The target is an Activator of Hsp90 ATPase homologue 1/2-like C-terminal domain-containing protein, and the stretch used here may be only one domain of it. Its family is named after Aha1, a co-chaperone that stimulates the ATPase activity of Hsp90.

Target sequence: MEKILSAKASIQIQKPIDQVFEAIINPTQMNHYFIEHGSGPLETDITIQWKFPEFDGQFPVTGKQIRHNEYISFDWSGGSEGMLVEIHLETYPNNSTVVRITEQQMPVSESGIQQAIGQTEGWANFLACLKAYLEYGINLRTGAFDFMKKTS

The site is a mostly greasy surface with charge around it. Phe34, Phe52, Phe55, Phe59, Trp76, Trp123, Phe145 and Met148 supply the hydrophobic area. Glu54, Asp56 and Glu81 add negative charge, while Arg141, Lys149 and Lys150 add positive charge. Gln114, Gln115 and Gln119 line a helix that crosses the site.

The binder is a 70-residue helical miniprotein. Its first helix lies near Phe55 and Lys150, its short second helix near Ser111 and Gln114, and its third runs across the hydrophobic center.

Starting binder: GKKEELEKEYEETLKQFRDVLKKYFGIDDDDAEFDDYSDDDFVDLPLHIYVIARYLYRKLGKLKKEIEAQ

In silico complex, binder last:
């Protein structure tokens, strides 16, 4: 039996599911908490380009399955090995939403363990930034990675 | 031709890869080549930077093979 590792993270957001769903698929919302620019919304079988503030180039993202107010998946491996991100949305009481993210697959190896740890941390940060954007209108991501740069 | 187009894309991608090396590893080397590295060198980078670095690294590998096949 082949074994693989996955990254995973979850959060509860105090907003209705339709607002959470839109904030994830719509690049004009996602650019307030994650990307700098997106060429279009996440759509089934469509490859779009994301631009991050930390990198001058653009980067391809391929939508896999989009189910309205339920599920979003995309691959951001650039067409090589699968880096499938799956996002499950679930309605919760008091007009809130539980968001659950996984990314797979990582090999069972020292480097795959480090990848799974790092991507789990990253998706947890993503969810915190999404929550801050939707609930408070704040971009928590601003300056969050400045400490990692080696050049000024 | 096709080879010249691939070589142009390779050089553009290599510049982006060298930018990642400079910004996040402190390696300011205009002669750096991608094949001195591996996927494992990037696993400590944050989510999106890891994804970008891995993408550039693998793209350079594919382009090099395509160029050599011309």
């Amino acid at each position: 039996m082949e074994k693989i590792l996955s990254a995973k993270a979850s959060i509860q957001i105090q907003k209705p599911i339709d607002q959470v769903f839109e904030a994830i698929i719509n690049p004009t919302q996602m650019n307030h908490y994650f990307i700098e620019h997106g060429s279009g919304p996440l759509e089934t079988d469509i490859t779009i380009q994301w631009k991050f503030p930390e990198f001058d180039g653009q980067f391809p993202v391929t939508g896999k399955q989009i189910r309205h107010n339920e599920y979003i998946s995309f691959d951001w491996s650039g067409g090589s090995e699968g880096m499938l991100v799956e996002i499950h949305l679930e309605t919760y009481p008091n007009n809130s939403t539980v968001v659950r993210i996984t990314e797979q697959q990582m090999p069972v190896s020292e480097s795959g363990i480090q990848q799974a740890i790092g991507q789990t941390e990253g998706w947890a940060n993503f969810l915190a930034c999404l929550k801050a954007y939707l609930e408070y209108g704040i971009n928590l991501r601003t300056g969050a990675f400045d400490f990692m740069k080696k050049t000024s | 031709g096709k080879k010249e187009e691939l070589e142009k894309e390779y050089e553009e991608t290599l510049k982006q890869f060298r930018d990642v090396l400079k910004k996040y590893f402190g390696i300011d080397d205009d002669d750096a080549e991608f094949d001195d590295y591996s996927d494992d060198d990037f696993v400590d980078l944050p989510l999106h930077i890891y994804v970008i670095a891995r993408y550039l690294y693998r793209k350079l590998g594919k382009l090099k093979k395509e160029i050599e096949a011309q």

Every structure and every effect on binding described here was computed by a prediction model, and none was measured in a laboratory. In each round, one or more mutations were made to the parent sequence, meaning the best design so far, and the result was compared with that parent.

### Round 1: tyrosine 50 to isoleucine

The tyrosine 50 to isoleucine change was predicted to hurt binding. Position 50 is on the binder's third helix, where the tyrosine lay against the target's Met83 and Gln115 and hydrogen-bonded to Gln115. Isoleucine kept only a faint contact with Gln119. Arg54 of the binder picked up a hydrogen bond to Gln115, but that did not make up the difference. The likely reason is that isoleucine is smaller and has no polar group to offer a glutamine. The parent sequence stayed as it was.

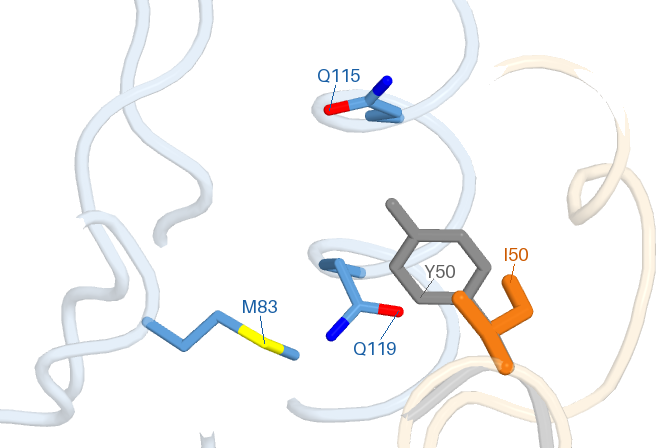
Tyrosine 50 to isoleucine, with the old side chain in gray, the new one in orange and the target's Met83, Gln115 and Gln119 in blue. Dashes in these pictures mark polar contacts in a single prediction; the text follows the consensus of the predictions, so the two can differ.

### Round 2: positions 16, 24, 45 and 54

Here glutamine 16 to tryptophan, tyrosine 24 to leucine, leucine 45 to methionine and arginine 54 to histidine were examined together. Binding to the target was predicted to be diminished by them. Trp16 gained a hydrogen bond to the backbone of Asp56, and the binder's Lys23 formed a salt bridge with the same residue. Against that, Leu24 lost the tyrosine's hydrogen bond to the backbone of Glu54 and its contacts with Met148 and Lys149. His54 gave up the arginine's salt bridge with Glu81 for a hydrogen bond to Ser80, and Met45 still made only light contact. The lost polar links may have outweighed the new ones, but four mutations at once leave the cause open. The parent was kept.

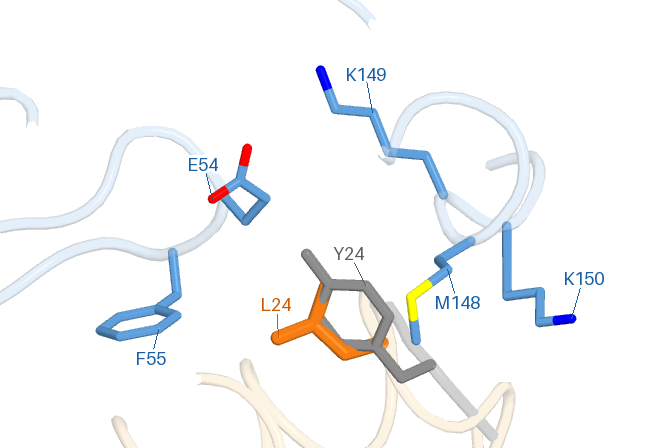
Tyrosine 24 to leucine, shown with the target's Glu54, Phe55, Met148, Lys149 and Lys150.

### Round 3: proline 46 to isoleucine, leucine 47 to methionine

The variant carrying proline 46 to isoleucine and leucine 47 to methionine was set against the parent sequence, and its predicted binding was far inferior. In the parent, Pro46 sat in the loop before the third helix, against Phe145 and Met148. Leu47, at the start of that helix, filled a pocket formed by Phe34, Trp76, Gln119, Gly122 and Trp123. The model could not place this variant with confidence, so there are no new contacts to interpret. Replacing proline makes a loop more flexible, which may have contributed, but the two mutations cannot be separated. The parent carried on.

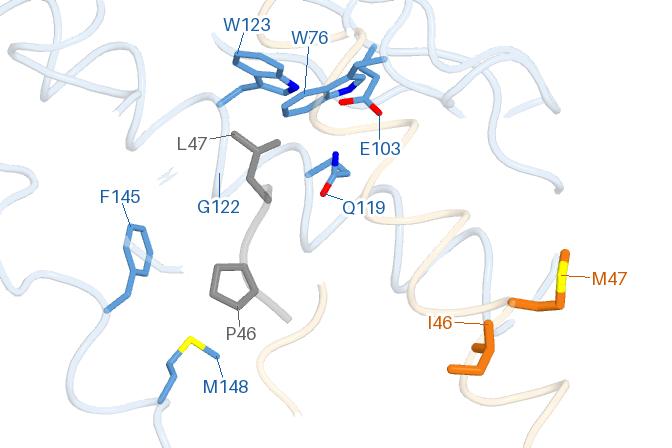
Proline 46 to isoleucine and leucine 47 to methionine, laid onto the earlier design's pose, near the target's Trp76, Gln119, Trp123, Phe145 and Met148.

### Round 4: proline 46 to alanine, lysine 62 to phenylalanine

Together, proline 46 to alanine and lysine 62 to phenylalanine were predicted to hurt binding badly. Position 46 again faced Phe145 and Met148, while Lys62, far along the third helix, had no steady contact with the target. Once more the model gave no trustworthy placement, so the contacts cannot explain the drop. Alanine is smaller and less rigid than proline, which is one possible reason. An exposed phenylalanine at 62 could equally have played a part. The parent was unchanged.

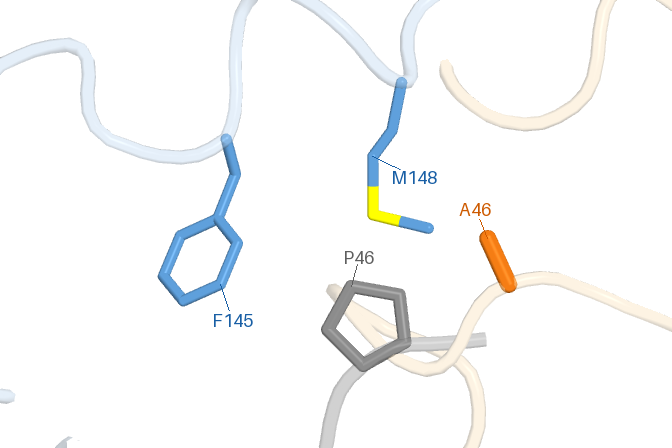
Proline 46 to alanine, laid onto the earlier design's pose, with the target's Phe145 and Met148.

### Round 5: histidine 48 to phenylalanine

Here histidine 48 to phenylalanine was examined. Binding was predicted to be essentially unaffected by it. On the third helix, His48 touched Phe52, Glu54 and Phe145 and hydrogen-bonded to both Glu54 and Arg141. Phe48 lost those hydrogen bonds but stayed against Phe52, Glu54, Arg141 and Phe145, while neighboring Ile49 lost its contact with Glu54. An aromatic ring among the target's phenylalanines may make up for the missing polar links. With no gain to carry forward, the parent kept its histidine.

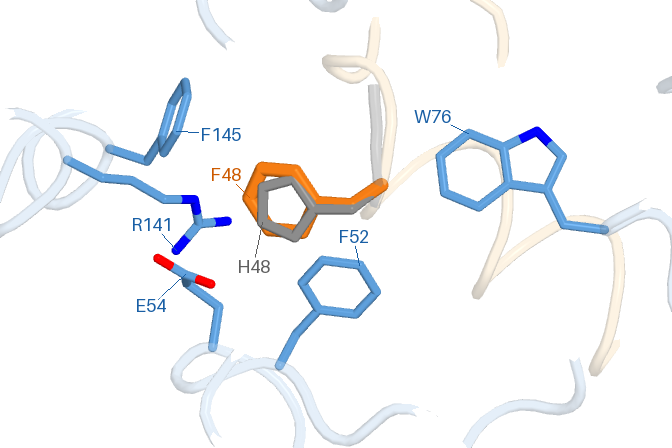
Histidine 48 to phenylalanine, beside the target's Phe52, Glu54, Trp76, Arg141 and Phe145.

### Round 6: positions 46, 50, 55 and 58

A variant with proline 46 to serine, tyrosine 50 to histidine, tyrosine 55 to phenylalanine and arginine 58 to lysine was set against the parent, and its predicted binding was inferior. Ser46 made only glancing contacts where proline had rested on Phe145 and Met148. His50 kept Gln115 as a neighbor but lost the hydrogen bond to it and the contact with Met83. Phe55 held the tyrosine's place against Phe59, Pro60 and Gly78. Lys58 moved to Ser80, losing the arginine's salt bridge with Glu81. That lost charge pairing is a plausible factor, though none of the four can be singled out. The parent stood.

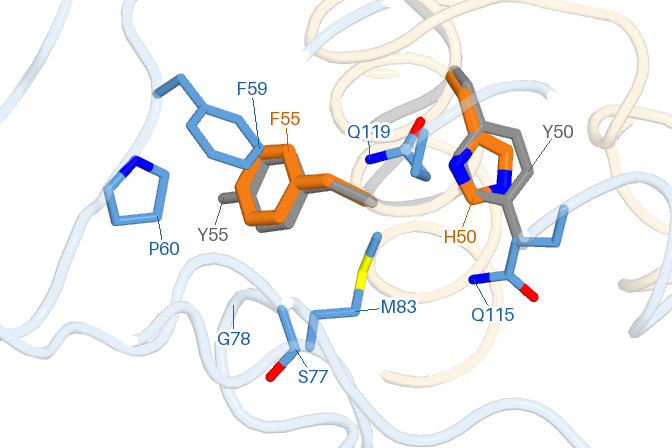
Tyrosine 50 to histidine and tyrosine 55 to phenylalanine, with the target's Phe59, Pro60, Gly78, Met83 and Gln115.

### Round 7: glutamine 16 to valine, tyrosine 24 to glutamate

The glutamine 16 to valine and tyrosine 24 to glutamate pair was predicted to hurt binding severely. Both positions are on the first helix. Gln16 had rested on Phe55, while Tyr24 had covered Met148 and Lys149 and hydrogen-bonded to the backbone of Glu54. The predicted placement was too uncertain to yield contacts. Glutamate lacks the ring that covered Met148 and brings negative charge near Glu54, which may be part of the answer, but the valine changed too. The parent remained.

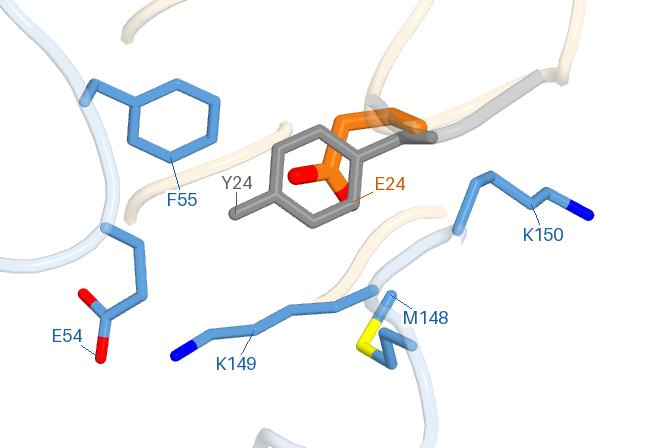
Tyrosine 24 to glutamate, with the target's Glu54, Phe55, Met148, Lys149 and Lys150.

### Round 8: leucine 47 to phenylalanine

Here leucine 47 to phenylalanine was examined. Binding to the target was predicted to be enhanced by it. Phe47 occupied the same pocket as the leucine, touching Phe34, Trp76, Gln119, Gly122 and Trp123, while Pro46 next door lost its contact with Phe145. Because the set of neighbors did not change, the gain probably reflects the side chain itself: a larger, aromatic group suits a pocket walled by phenylalanine and tryptophan. Phe47 entered the parent sequence.

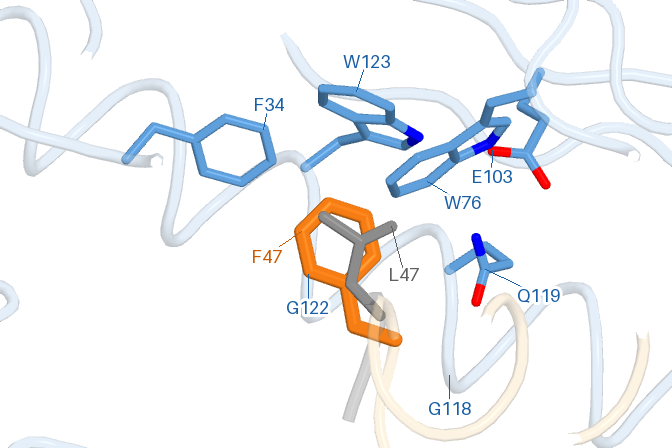
Leucine 47 to phenylalanine, in the pocket formed by the target's Phe34, Trp76, Gln119, Gly122 and Trp123.

### Round 9: aspartate 44 to tyrosine, tyrosine 57 to arginine

The variant with aspartate 44 to tyrosine and tyrosine 57 to arginine was set against the new parent, and its predicted binding was superior. Asp44, in the loop before Pro46, had only brushed Gln114, whereas Tyr44 settled against it. Position 57 had no steady target contact before or after. Pro46 regained Phe145, while Tyr50 and Val51 lost Met83. Removing a negative charge at 44 may have helped, but the pair was never split, so Arg57 could share the credit. Both mutations were carried forward.

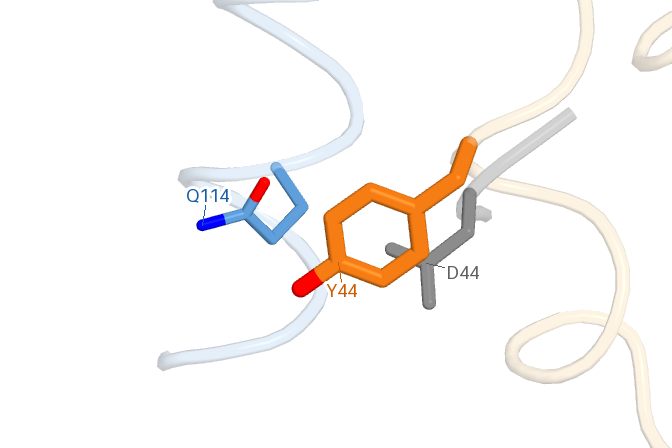
Aspartate 44 to tyrosine, next to the target's Gln114.

### Round 10: lysine 8 to alanine

The lysine 8 to alanine change was predicted to do almost nothing. Position 8 lies early in the first helix, and neither side chain had a steady contact with the target. Losing a positive charge there seems to matter little, as expected so far from the interface. The parent kept its lysine.

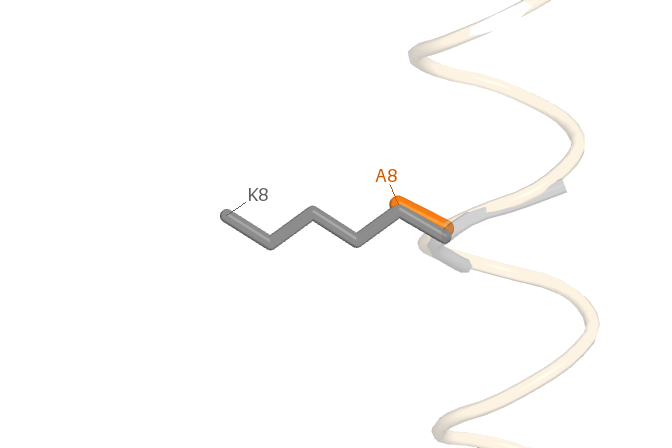
Lysine 8 to alanine, with no target residue close enough to be drawn.

### Round 11: valine 43 to alanine, valine 51 to isoleucine

Here valine 43 to alanine and valine 51 to isoleucine were examined as a pair. Binding was predicted to be greatly diminished by them. Ala43, on the second helix, touched Ser111 in place of the valine's Gln114. Ile51, on the third, kept Phe59 and Trp76 and added Met83. Elsewhere Pro46 lost Phe145 and Arg54 lost Met83. The smaller alanine covers less of the target, but that looks too modest to explain so large a drop, and the contacts offer no fuller account. The parent was retained.

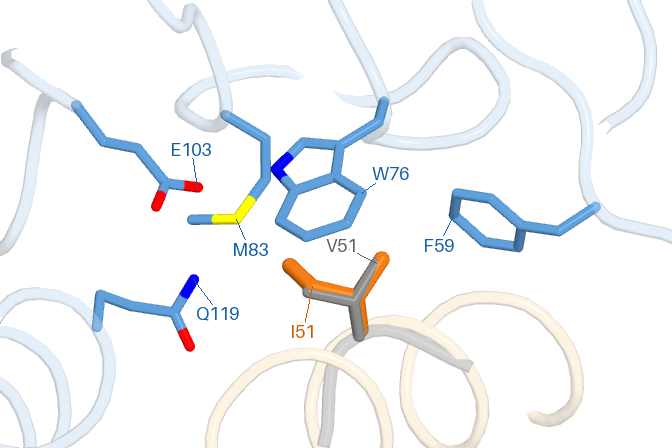
Valine 51 to isoleucine, with the target's Phe59, Trp76 and Met83.

### Round 12: tyrosine 44 to histidine, phenylalanine 47 to tyrosine

A variant with tyrosine 44 to histidine and phenylalanine 47 to tyrosine was set against the parent, and its predicted binding was close to indistinguishable. His44 left Gln114 and only grazed Met148. Tyr47 kept every pocket contact of the phenylalanine and added a hydrogen bond to the backbone of Gly122, while Tyr50 and Val51 regained Met83. The pocket appears to accept either aromatic ring, though a small effect at one position could be hiding one at the other. The parent did not change.

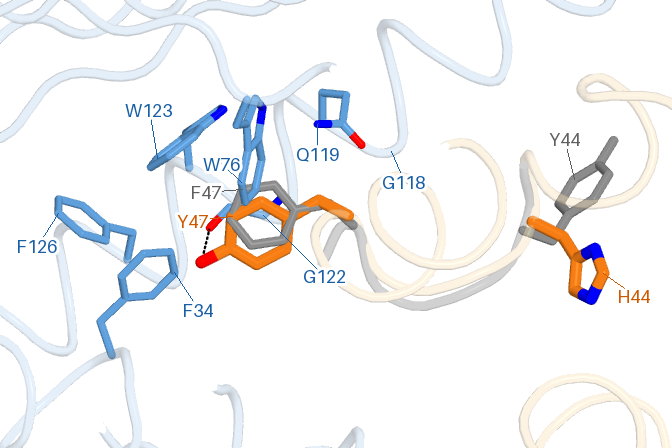
Tyrosine 44 to histidine and phenylalanine 47 to tyrosine, with the target's Phe34, Trp76, Gln119, Gly122 and Trp123.

### Round 13: glutamate 12 to lysine

The glutamate 12 to lysine change was predicted to make little difference. It reverses a charge on the first helix, but neither residue had a steady contact with the target, which probably explains the flat result. The parent kept Glu12.

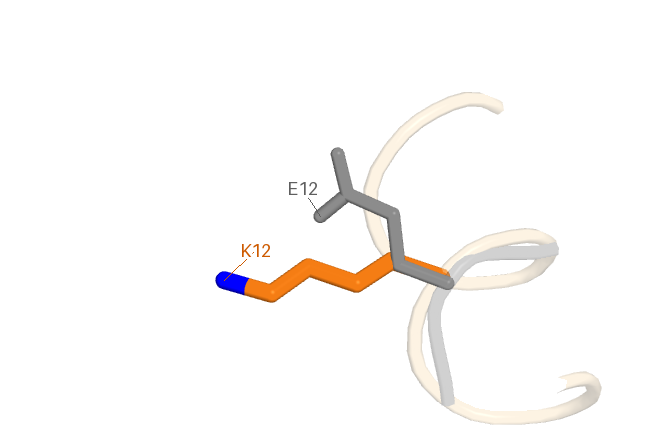
Glutamate 12 to lysine, with no target residue near enough to be drawn.

### Round 14: aspartate 31 to asparagine

Here aspartate 31 to asparagine was examined. Binding was predicted to be about the same with it. The mutation removes a negative charge from the loop after the first helix, again with no steady target contact before or after. Distance from the interface is the simplest explanation. The parent kept Asp31.

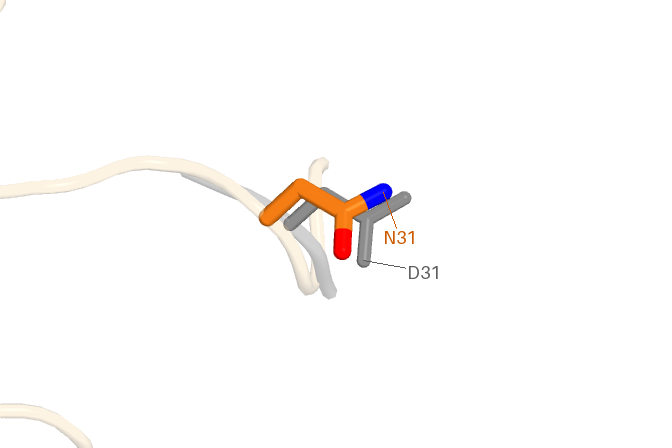
Aspartate 31 to asparagine, with no target residue near enough to be drawn.

### Round 15: positions 8, 19, 20 and 33

The variant with lysine 8 to alanine, aspartate 19 to serine, valine 20 to isoleucine and glutamate 33 to glutamine was set against the parent, and its predicted binding was superior. Asp19, on the first helix, had sat close to the target's Asp56, two negative charges side by side. Ser19 removed that clash and lightly touched Phe55, and Ile20 stayed against Phe55 as the valine had. Positions 8 and 33 had no steady contacts. Tyr50 and Val51 regained Met83, and Arg54 gained a hydrogen bond to the backbone of Glu81. Relief of the repulsion at 19 is a reasonable inference, not an isolated result, although alanine 8 alone had made almost no difference. All four mutations joined the parent.

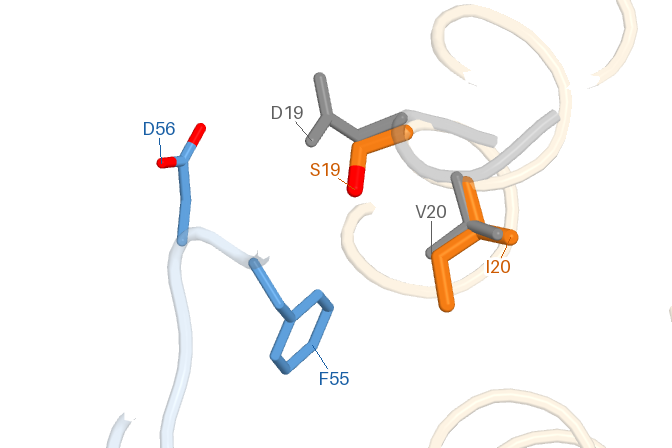
Aspartate 19 to serine and valine 20 to isoleucine, near the target's Phe55 and Asp56.

### Round 16: tyrosine 44 to histidine

The tyrosine 44 to histidine change, now on its own, was predicted to have almost no effect. His44 gave up Gln114 for a light touch on Met148, and His48 lost its contact with Glu54. The tyrosine's hold on Gln114 therefore seems to contribute little. Both side chains lack the original aspartate's negative charge, which may matter more. The parent kept Tyr44.

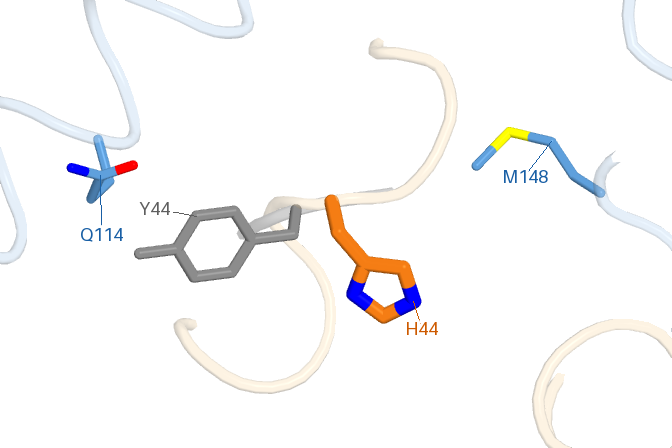
Tyrosine 44 to histidine, with the target's Gln114 and Met148.

### What this target wants from a binder

The best design overall was the parent that came out of round 15, predicted to bind far better than the starting sequence. It carries Ala8, Ser19, Ile20, Gln33, Tyr44, Phe47 and Arg57.

Best binder: GKKEELEAEYEETLKQFRSILKKYFGIDDDDAQFDDYSDDDFVYLPFHIYVIARYLRRKLGKLKKEIEAQ

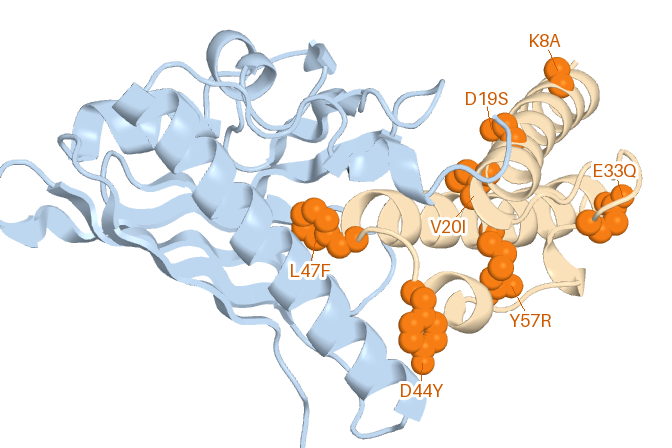
The whole final complex, with the target in pale blue, the binder in pale orange and the side chains that differ from the start as orange spheres.

The predictions favor a third helix that fills the hydrophobic center. Position 47 is the clearest case: an aromatic side chain suits the pocket around Trp76 and Trp123, with phenylalanine better than leucine and tyrosine apparently comparable. Position 50 wants a tyrosine that can both cover Met83 and hydrogen-bond to Gln115, since isoleucine alone was worse and histidine appeared only in a losing group. Position 48 is more tolerant, taking histidine or phenylalanine about equally well.

Other lessons are less certain because mutations came together. Every replacement of Pro46 belonged to a losing combination, so keeping that proline is the cautious choice. The same holds for Tyr24, which reaches Glu54, Met148 and Lys149, and for Arg54 near Glu81. Changing Val43 and Val51 together was costly, with no way to tell which mattered.

On charge, the predictions favor avoiding an acidic residue at 19, beside Asp56, and probably at 44, where tyrosine and histidine performed alike. Positions 8, 12 and 31, away from the interface, tolerated single changes with little effect, so they are better places to adjust other properties than to seek stronger predicted binding.